# Designing a minibinder for a DUF433 protein

The target is a DUF433 domain-containing protein from Planctomycetia.

Target sequence: MERPEALIERLPGCLHWSPDGEIRVVGHRIGLYHLIHYYNEGYNAEMLLCQFPTLHLVVIHKVLVFYLENREAVDAYIAEYRAELDHLRATGRHAPSLAEMRARLEAREQAVTVNADRV

Starting binder: ERRLVRLMARSIRERIVRRLSRDLGEEDIEEAIEFAEEVFLDMVPGDFDDEDDDFDEEDYAAGLFDTPRLQYLRWLLSEIVLRAIRVFRERKRQ

A model of the two together, with the target as the first chain:
């Protein structure tokens, strides 16, 4: 993921660019992406606190104010973050289908049942 | 050892128990999660855990996941857990 240099220069004190290549809350492993993702799904600050209980409400509000003041730049950052995540999902492994999960569970339980029936 | 997988599963379990505990008993939820972990470990080779040495338990105070790779792995496990729960519900209703 490319460094968003202009955005990084404007970060409030509660946010920083981590060595891992994302913007995080200082002192936490919670990223700008996560907070804004849930906010844009309809979470208010108190719902965000329930989702991320190690944060302080003041920090959450500071991040939301920053987003609202820099909406276009943060939206671009989130789009790049999401593109990387989508790439990983497209090229990585997928969860088994429900049918495969049923078959695996049946095979697991059938093995237990067969063993229990033997003397 | 896949300590990261166990820590991810614990975080997912807390969220599932909070949302879904009324639909299944605790024994069934625990068994479904154990089954999901078996499936996940069977599917995930060593390709996604190069960062295991850097990922310390001390950083898990709030179930924090912050990179696209870690978020992908957590998402994958979460999907497997949800499907395991659905299959256990189907079996119980029959």
């Amino acid at each position: 993921m490319e460094r968003p240099e202009a955005l990084i220069e404007r970060l409030p004190g509660c946010l920083h660019w981590s060595p891992d290549g994302e913007i995080r809350v200082v002192g936490h492993r919670i990223g700008l992406y996560h907070l804004i993702h849930y906010y844009n799904e309809g979470y208010n600050a108190e719902m965000l606190l329930c989702q991320f209980p190690t944060l302080h409400l003041v920090v959450i509000h500071k991040v939301l104010v920053f987003y609202l003041e820099n909406r276009e730049a943060v939206d671009a950052y989130i789009a790049e973050y999401r593109a990387e995540l989508d790439h990983l999902r497209a090229t990585g492994r997928h969860a088994p289908s429900l049918a495969e999960m049923r078959a695996r569970l049946e095979a697991r339980e059938q093995a237990v049942t067969v063993n229990a029936d033997r003397v | 050892e896949r300590r990261l997988v166990r820590l991810m599963a614990r975080s997912i379990r807390e969220r599932i128990v909070r949302r879904l505990s009324r639909d299944l008993g605790e024994e069934d939820i625990e068994e479904a999660i154990e089954f999901a972990e078996e499936v996940f470990l069977d599917m995930v080779p060593g390709d996604f855990d190069d960062e295991d040495d850097d990922f310390d338990e001390e950083d898990y105070a709030a179930g924090l996941f912050d990179t696209p790779r870690l978020q992908y792995l957590r998402w994958l496990l979460s999907e497997i857990v949800l499907r395991a729960i659905r299959v256990f519900r189907e079996r119980k209703r029959q």

Every structure and effect described here comes from computer prediction, with nothing measured in the lab.

## The binder's helices and the loop between them

What does Ala84Met do, at a helix 3 position that only grazes target Met101?

Result: Predicted binding is essentially unchanged, so Ala84 stays. The methionine packs against Met101, but binder Phe35, Val39 and Val87 lose their hold on it, which suggests that one contact merely replaces others.

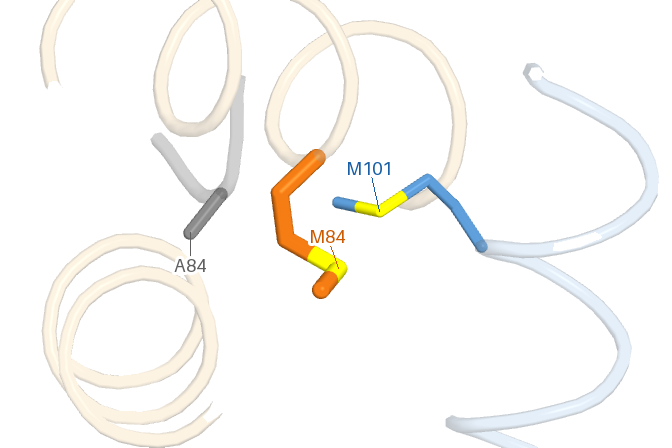
Ala84Met beside target Met101, with the old side chain gray, the new one orange and target residues blue. The close-ups each come from a single predicted structure, whose polar contacts are dashed; the text follows the consensus of the predictions, so the two can differ.

How does Thr67Gln + Leu76Gln + Ile80Met fare? Thr67 brushes target Asp20, Glu22, Arg24 and Tyr81, Leu76 rests on target His94, and Ile80 covers target Ala95 and Pro96.

Result: The variant is predicted to bind far worse and is dropped. It has no reliable docked position. Disturbed nonpolar packing along target residues 94 to 96 is a plausible cause, though no swap is isolated.

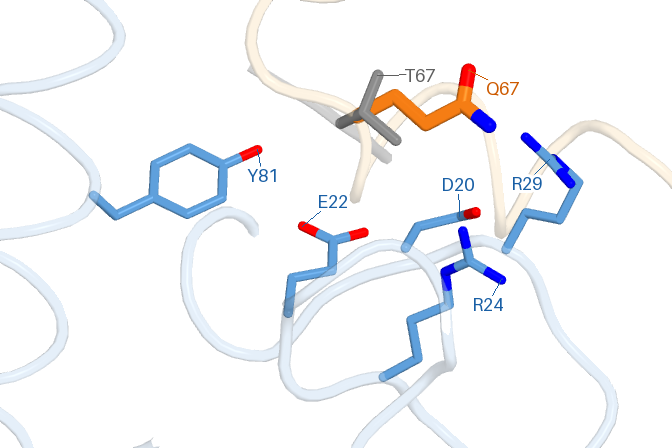
Thr67Gln, overlaid on the earlier pose, near target Asp20, Glu22, Arg24, Arg29 and Tyr81.

What about Asp66Glu, in the loop, where the binder's backbone hydrogen-bonds to target Tyr81?

Result: The swap is predicted to be harmless but no gain, and Asp66 remains. Glutamate keeps both the charge and the backbone bond, which probably explains the tie.

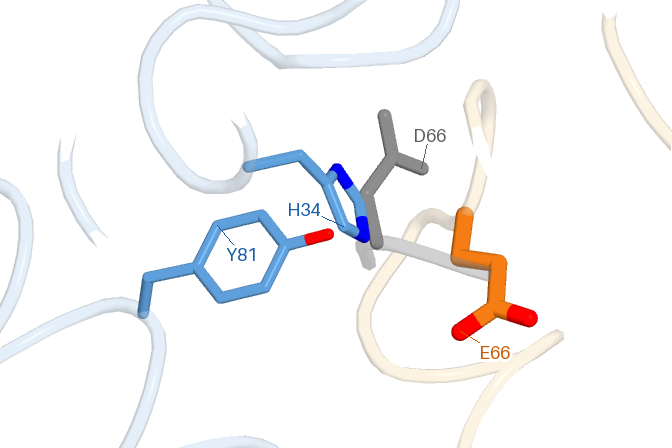
Asp66Glu with target His34 and Tyr81.

What happens when Glu90Ala removes a salt bridge to target Arg102?

Result: Predicted binding hardly moves, and Glu90 is retained. Alanine makes no lasting contact, so the bridge seems to contribute little, as is common for charge pairs exposed to water.

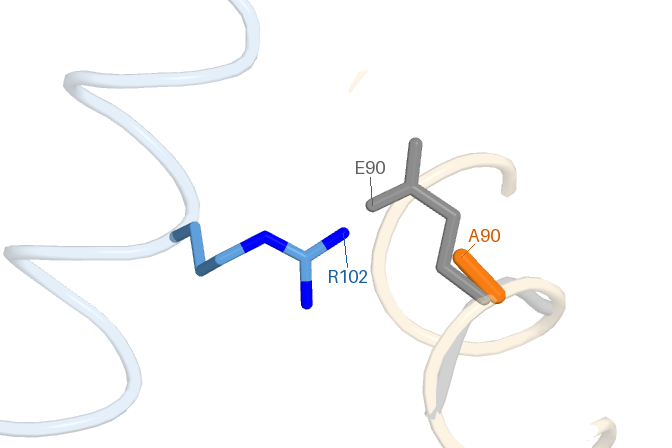
Glu90Ala opposite target Arg102.

How does Glu38Lys + Met43Glu + Gln71Trp do? Glu38 pairs with target Arg108. Met43 lies against target Arg93 and Pro96, with a backbone bond to the former. Gln71 hydrogen-bonds to target His34 and Tyr81 and touches Leu85.

Result: This set is expected to hurt and is left behind. No convincing complex emerges. Lysine facing arginine, a charge on a nonpolar patch and a bulky ring in a polar site could each contribute.

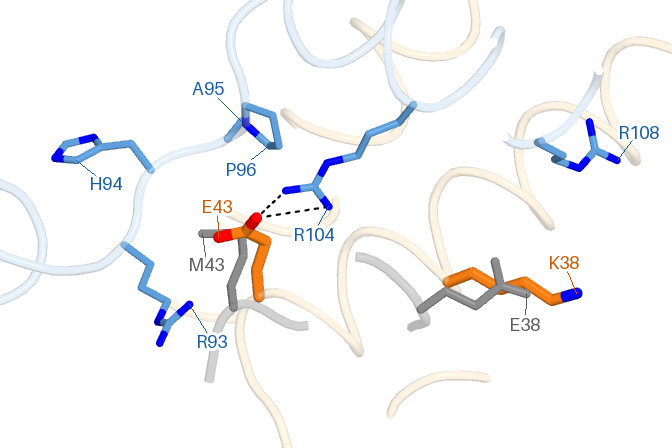
Met43Glu and Glu38Lys near target Arg93, Pro96, Arg104 and Arg108.

What does Leu76Val do to a residue resting on target His94?

Result: Predicted binding is reduced, so leucine stays. Valine only brushes target Ala95. It is probably too short to reach His94, and it also suits a helix less well.

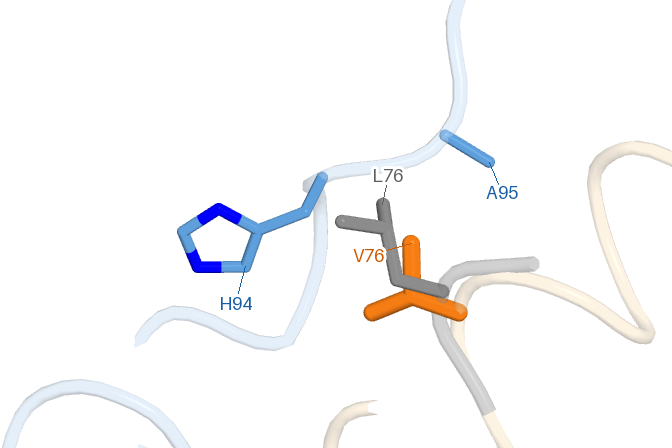
Leu76Val with target His94 and Ala95.

## The loop and its neighboring helices

What comes of Leu64Ala, where the leucine packs against target Ile30?

Result: The design is predicted to bind better and becomes the best design so far. Alanine still touches Ile30. Binder Thr67 gains a backbone bond to target Tyr81, while binder Arg83 loses its bond to target Ala95. The smaller side chain may let the loop settle more comfortably.

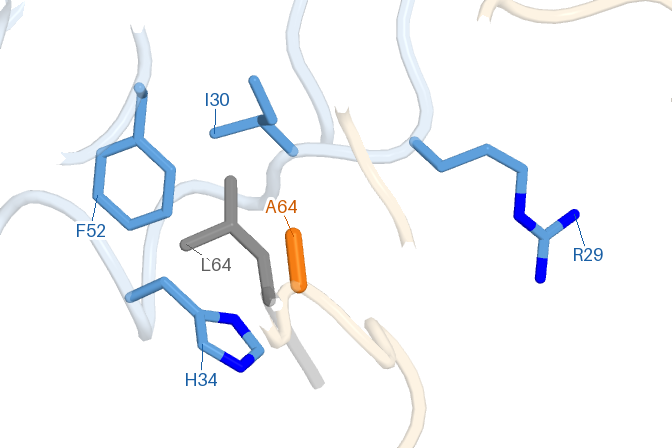
Leu64Ala among target Arg29, Ile30, His34 and Phe52.

How does helix 3 respond to Trp75Asp + Glu79Pro + Arg83Gly? Trp75 lies on target Arg89, and Glu79 grazes target Ala95. Arg83 packs against target Ala95, Leu98 and Met101 and bonds to the backbone of Pro96.

Result: Predicted binding falls sharply, and the set is discarded. Asp75 forms a salt bridge with Arg89 and Pro79 touches Ala95, but Gly83 scarcely reaches the target. Lost packing may be compounded by proline and glycine destabilizing the helix.

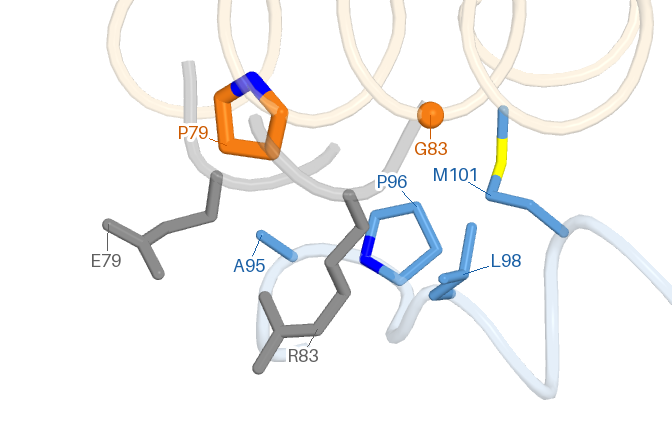
Arg83Gly and Glu79Pro with target Ala95, Pro96, Leu98 and Met101.

What about Glu38Ser + Ala64Val, replacing a salt bridge to target Arg108 and the small residue on target Ile30?

Result: The pair is predicted to be harmful and is not kept. Serine hydrogen-bonds to Arg108, valine meets target His34 and Phe52, and binder Thr67 loses its bond to target Tyr81. Either weaker charge pairing or renewed bulk in the loop could be responsible.

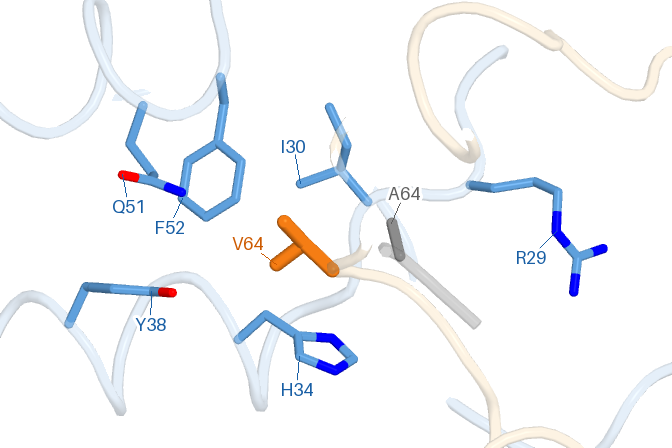
Ala64Val near target Ile30, His34 and Phe52.

What does Pro45Gly do, at a loop residue that only skims target Arg93?

Result: It is expected to hurt, so proline stays. Glycine makes no stable contact, and binder Asp66 loses a salt bridge to target Arg29. Proline's rigidity may help organize the loop.

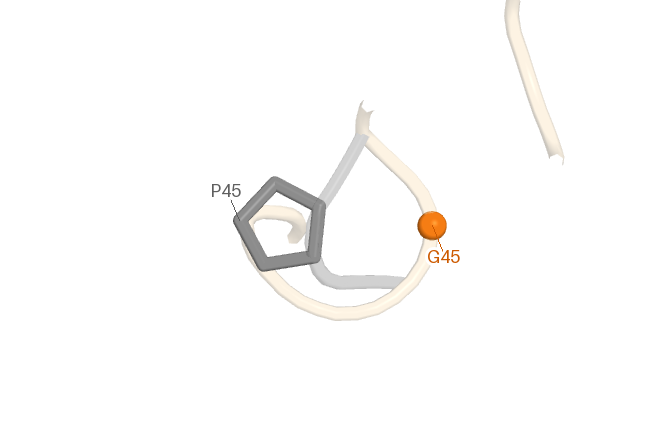
Pro45Gly, with no target residue near enough to be drawn.

How does Pro45Asp + Asp59Val + Asp66Trp fare? Pro45 again starts beside target Arg93. Asp59 hydrogen-bonds to target His28, Thr54 and the Arg29 backbone. Asp66 pairs with target Arg24 and Arg29 and keeps its bond to Tyr81, but sits near the acidic Asp20 and Glu22.

Result: The variant is predicted to bind worse and is set aside. None of the new residues holds on to the target. Losing the polar network around Asp59 is one likely cost, though the swaps cannot be separated.

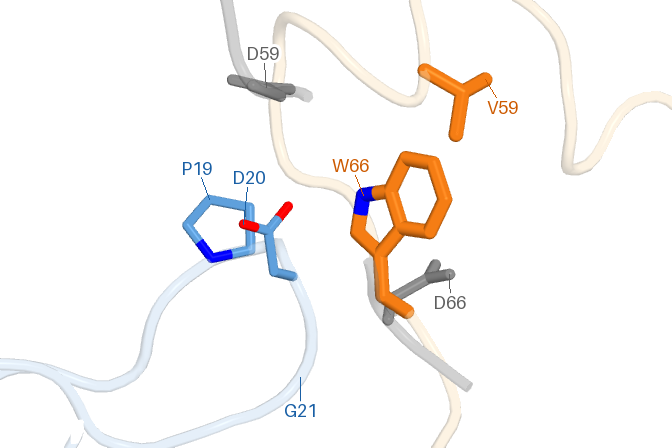
Asp66Trp and Asp59Val, with target Pro19, Asp20 and Gly21.

What follows from Asp53Asn, at a loop position with no persistent target contact?

Result: Predicted binding is reduced, and Asp53 remains. Asparagine makes no lasting contact either, and small shifts elsewhere offer no clear explanation. Longer-range attraction between the acidic loop and target arginines might matter.

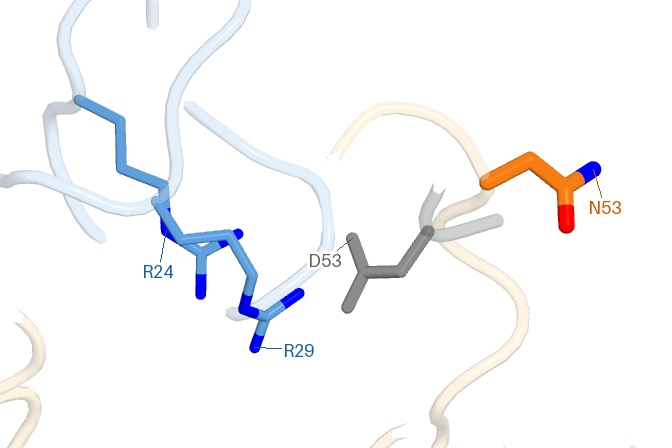
Asp53Asn with target Arg24 and Arg29.

What does Val44Thr + Asp66Pro + Arg89Lys bring? Val44 grazes target Arg93, Asp66 sits among the target's mixed charges near Arg29, and binder Arg89 has no regular partner.

Result: Predicted binding improves, and all three swaps join the best design so far. Thr44 and Lys89 make no new contacts. Pro66 gives up the salt bridges but still touches target Glu22 and Arg29 and keeps the backbone bond to Tyr81. It may stiffen the loop and relieve repulsion, although it is not tested alone.

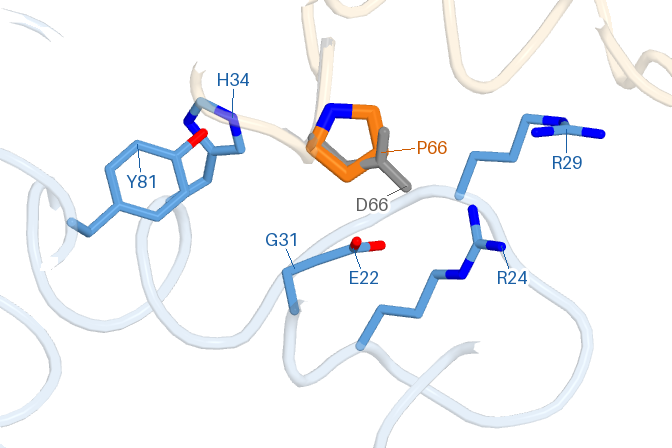
Asp66Pro near target Glu22, Arg24, Arg29 and Tyr81.

## The helical faces and the entry to helix 3

What happens with Arg83Tyr, where arginine lies across target Ala95, Leu98 and Met101 and bonds to the Pro96 backbone?

Result: The swap is predicted to be harmful, so arginine stays. Tyrosine packs against all of these residues but lacks the hydrogen bond. The site appears to favor a flexible chain with a tip that can donate one.

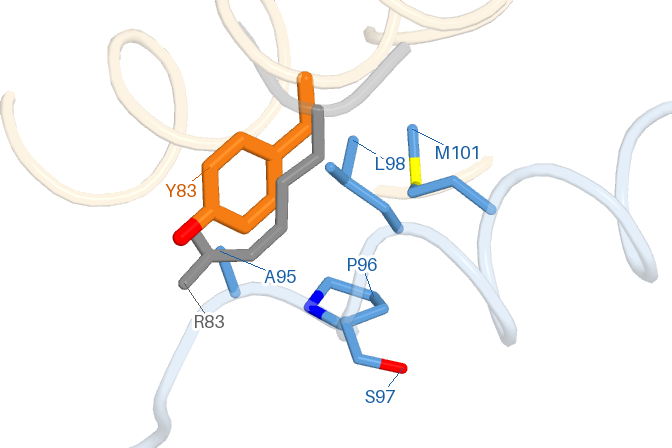
Arg83Tyr with target Ala95, Pro96, Leu98 and Met101.

How does Pro68Thr + Arg86Glu do? Pro68 touches target Met1, Tyr81, Glu84 and Leu85, while Arg86 leans on target Leu98.

Result: The pair is expected to help and is carried into the best design so far. Thr68 still packs against Tyr81 and Glu84 and adds a hydrogen bond to Glu84, while Glu86 stays on Leu98. The loop rearranges, gaining contacts with target Arg29, Pro53 and Thr54 as Pro66 loses its bond to Tyr81. The threonine hydroxyl may contribute, as may extra negative charge near a basic target helix.

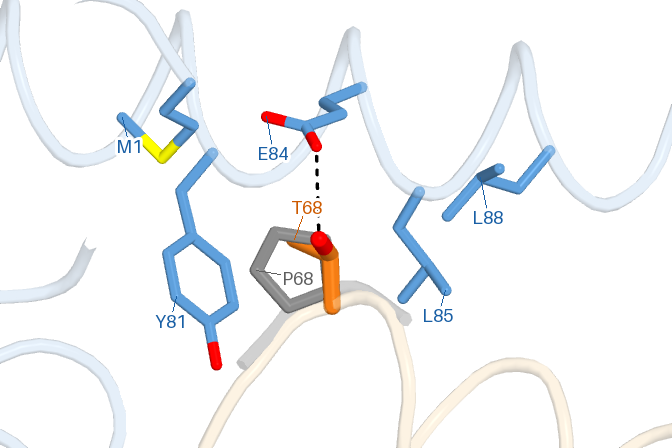
Pro68Thr with target Met1, Tyr81, Glu84, Leu85 and Leu88.

What about Pro66Ala + Arg83Tyr, changing the proline on target Arg29 and the arginine bonded to target Pro96?

Result: This variant is predicted to bind much worse and is dropped. Tyr83 again packs without the hydrogen bond. Ala66 regains the backbone bond to target Tyr81, but the loop lets go of target Gln51 and Pro53. A looser loop may add to the cost already seen for tyrosine.

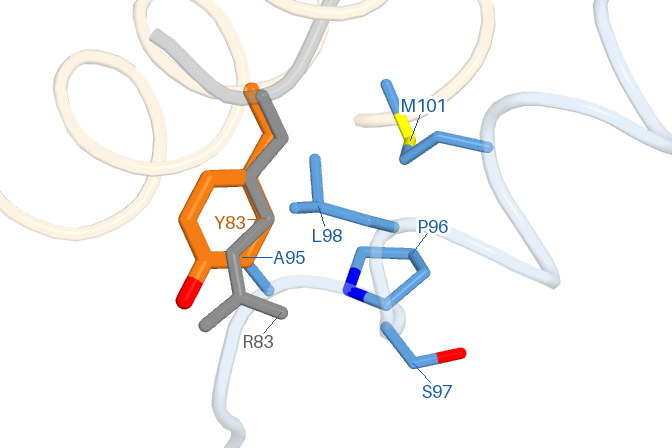
Arg83Tyr beside target Ala95, Pro96, Leu98 and Met101.

How does Phe35Arg + Asp42Gly + Leu76Met fare? Phe35 nestles among target Met101, Arg104, Leu105 and Arg108. Asp42 pairs with Arg104, and Leu76 rests on target Arg93 and His94.

Result: Predicted binding is greatly reduced, and the set is not adopted. No dependable pose is found. Placing arginine among target arginines while removing an aromatic ring and an acid is a likely cause, though the individual effects are unknown.

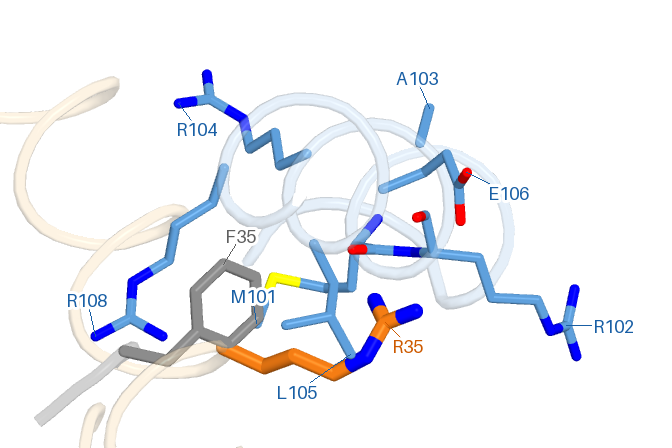
Phe35Arg, overlaid on the earlier pose, near target Met101, Arg104, Leu105 and Arg108.

## What this target wants

The best design overall carries Val44Thr + Leu64Ala + Asp66Pro + Pro68Thr + Arg86Glu + Arg89Lys. It is predicted to bind far better than the start, with a confidently modelled interface.

Final binder: ERRLVRLMARSIRERIVRRLSRDLGEEDIEEAIEFAEEVFLDMTPGDFDDEDDDFDEEDYAAGAFPTTRLQYLRWLLSEIVLRAIEVFKERKRQ

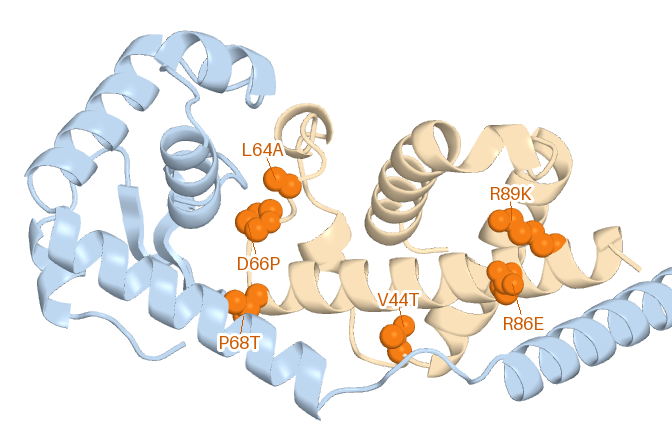
The final complex, with the target pale blue, the binder pale orange and changed side chains as orange spheres.

Along target residues 93 to 108, the predictions favor nonpolar packing flanked by acids. Binder Phe35, Val39, Met43, Leu76 and Ile80 supply the packing, while Glu38 and Asp42 meet target Arg108 and Arg104. Leu76 and Arg83 have direct support from single swaps, whereas the others were changed only in groups or not at all. Near target residues 81 to 89, the model places polar Thr68 and Gln71 beside aromatic Tyr72 and Trp75.

In the loop, the predictions favor a small residue at 64, proline at 45 and aspartate at 53. With less certainty, they also favor proline at 66 and a hydrogen-bonding Asp59 facing target His28 and Thr54.

They argue against shortening Leu76 or trading Arg83 for tyrosine and, from grouped swaps, against positive charge facing target Arg104 and Arg108 or proline and glycine within the helices. Extra bulk at 84 brings no predicted gain, and the Glu90 salt bridge looks dispensable.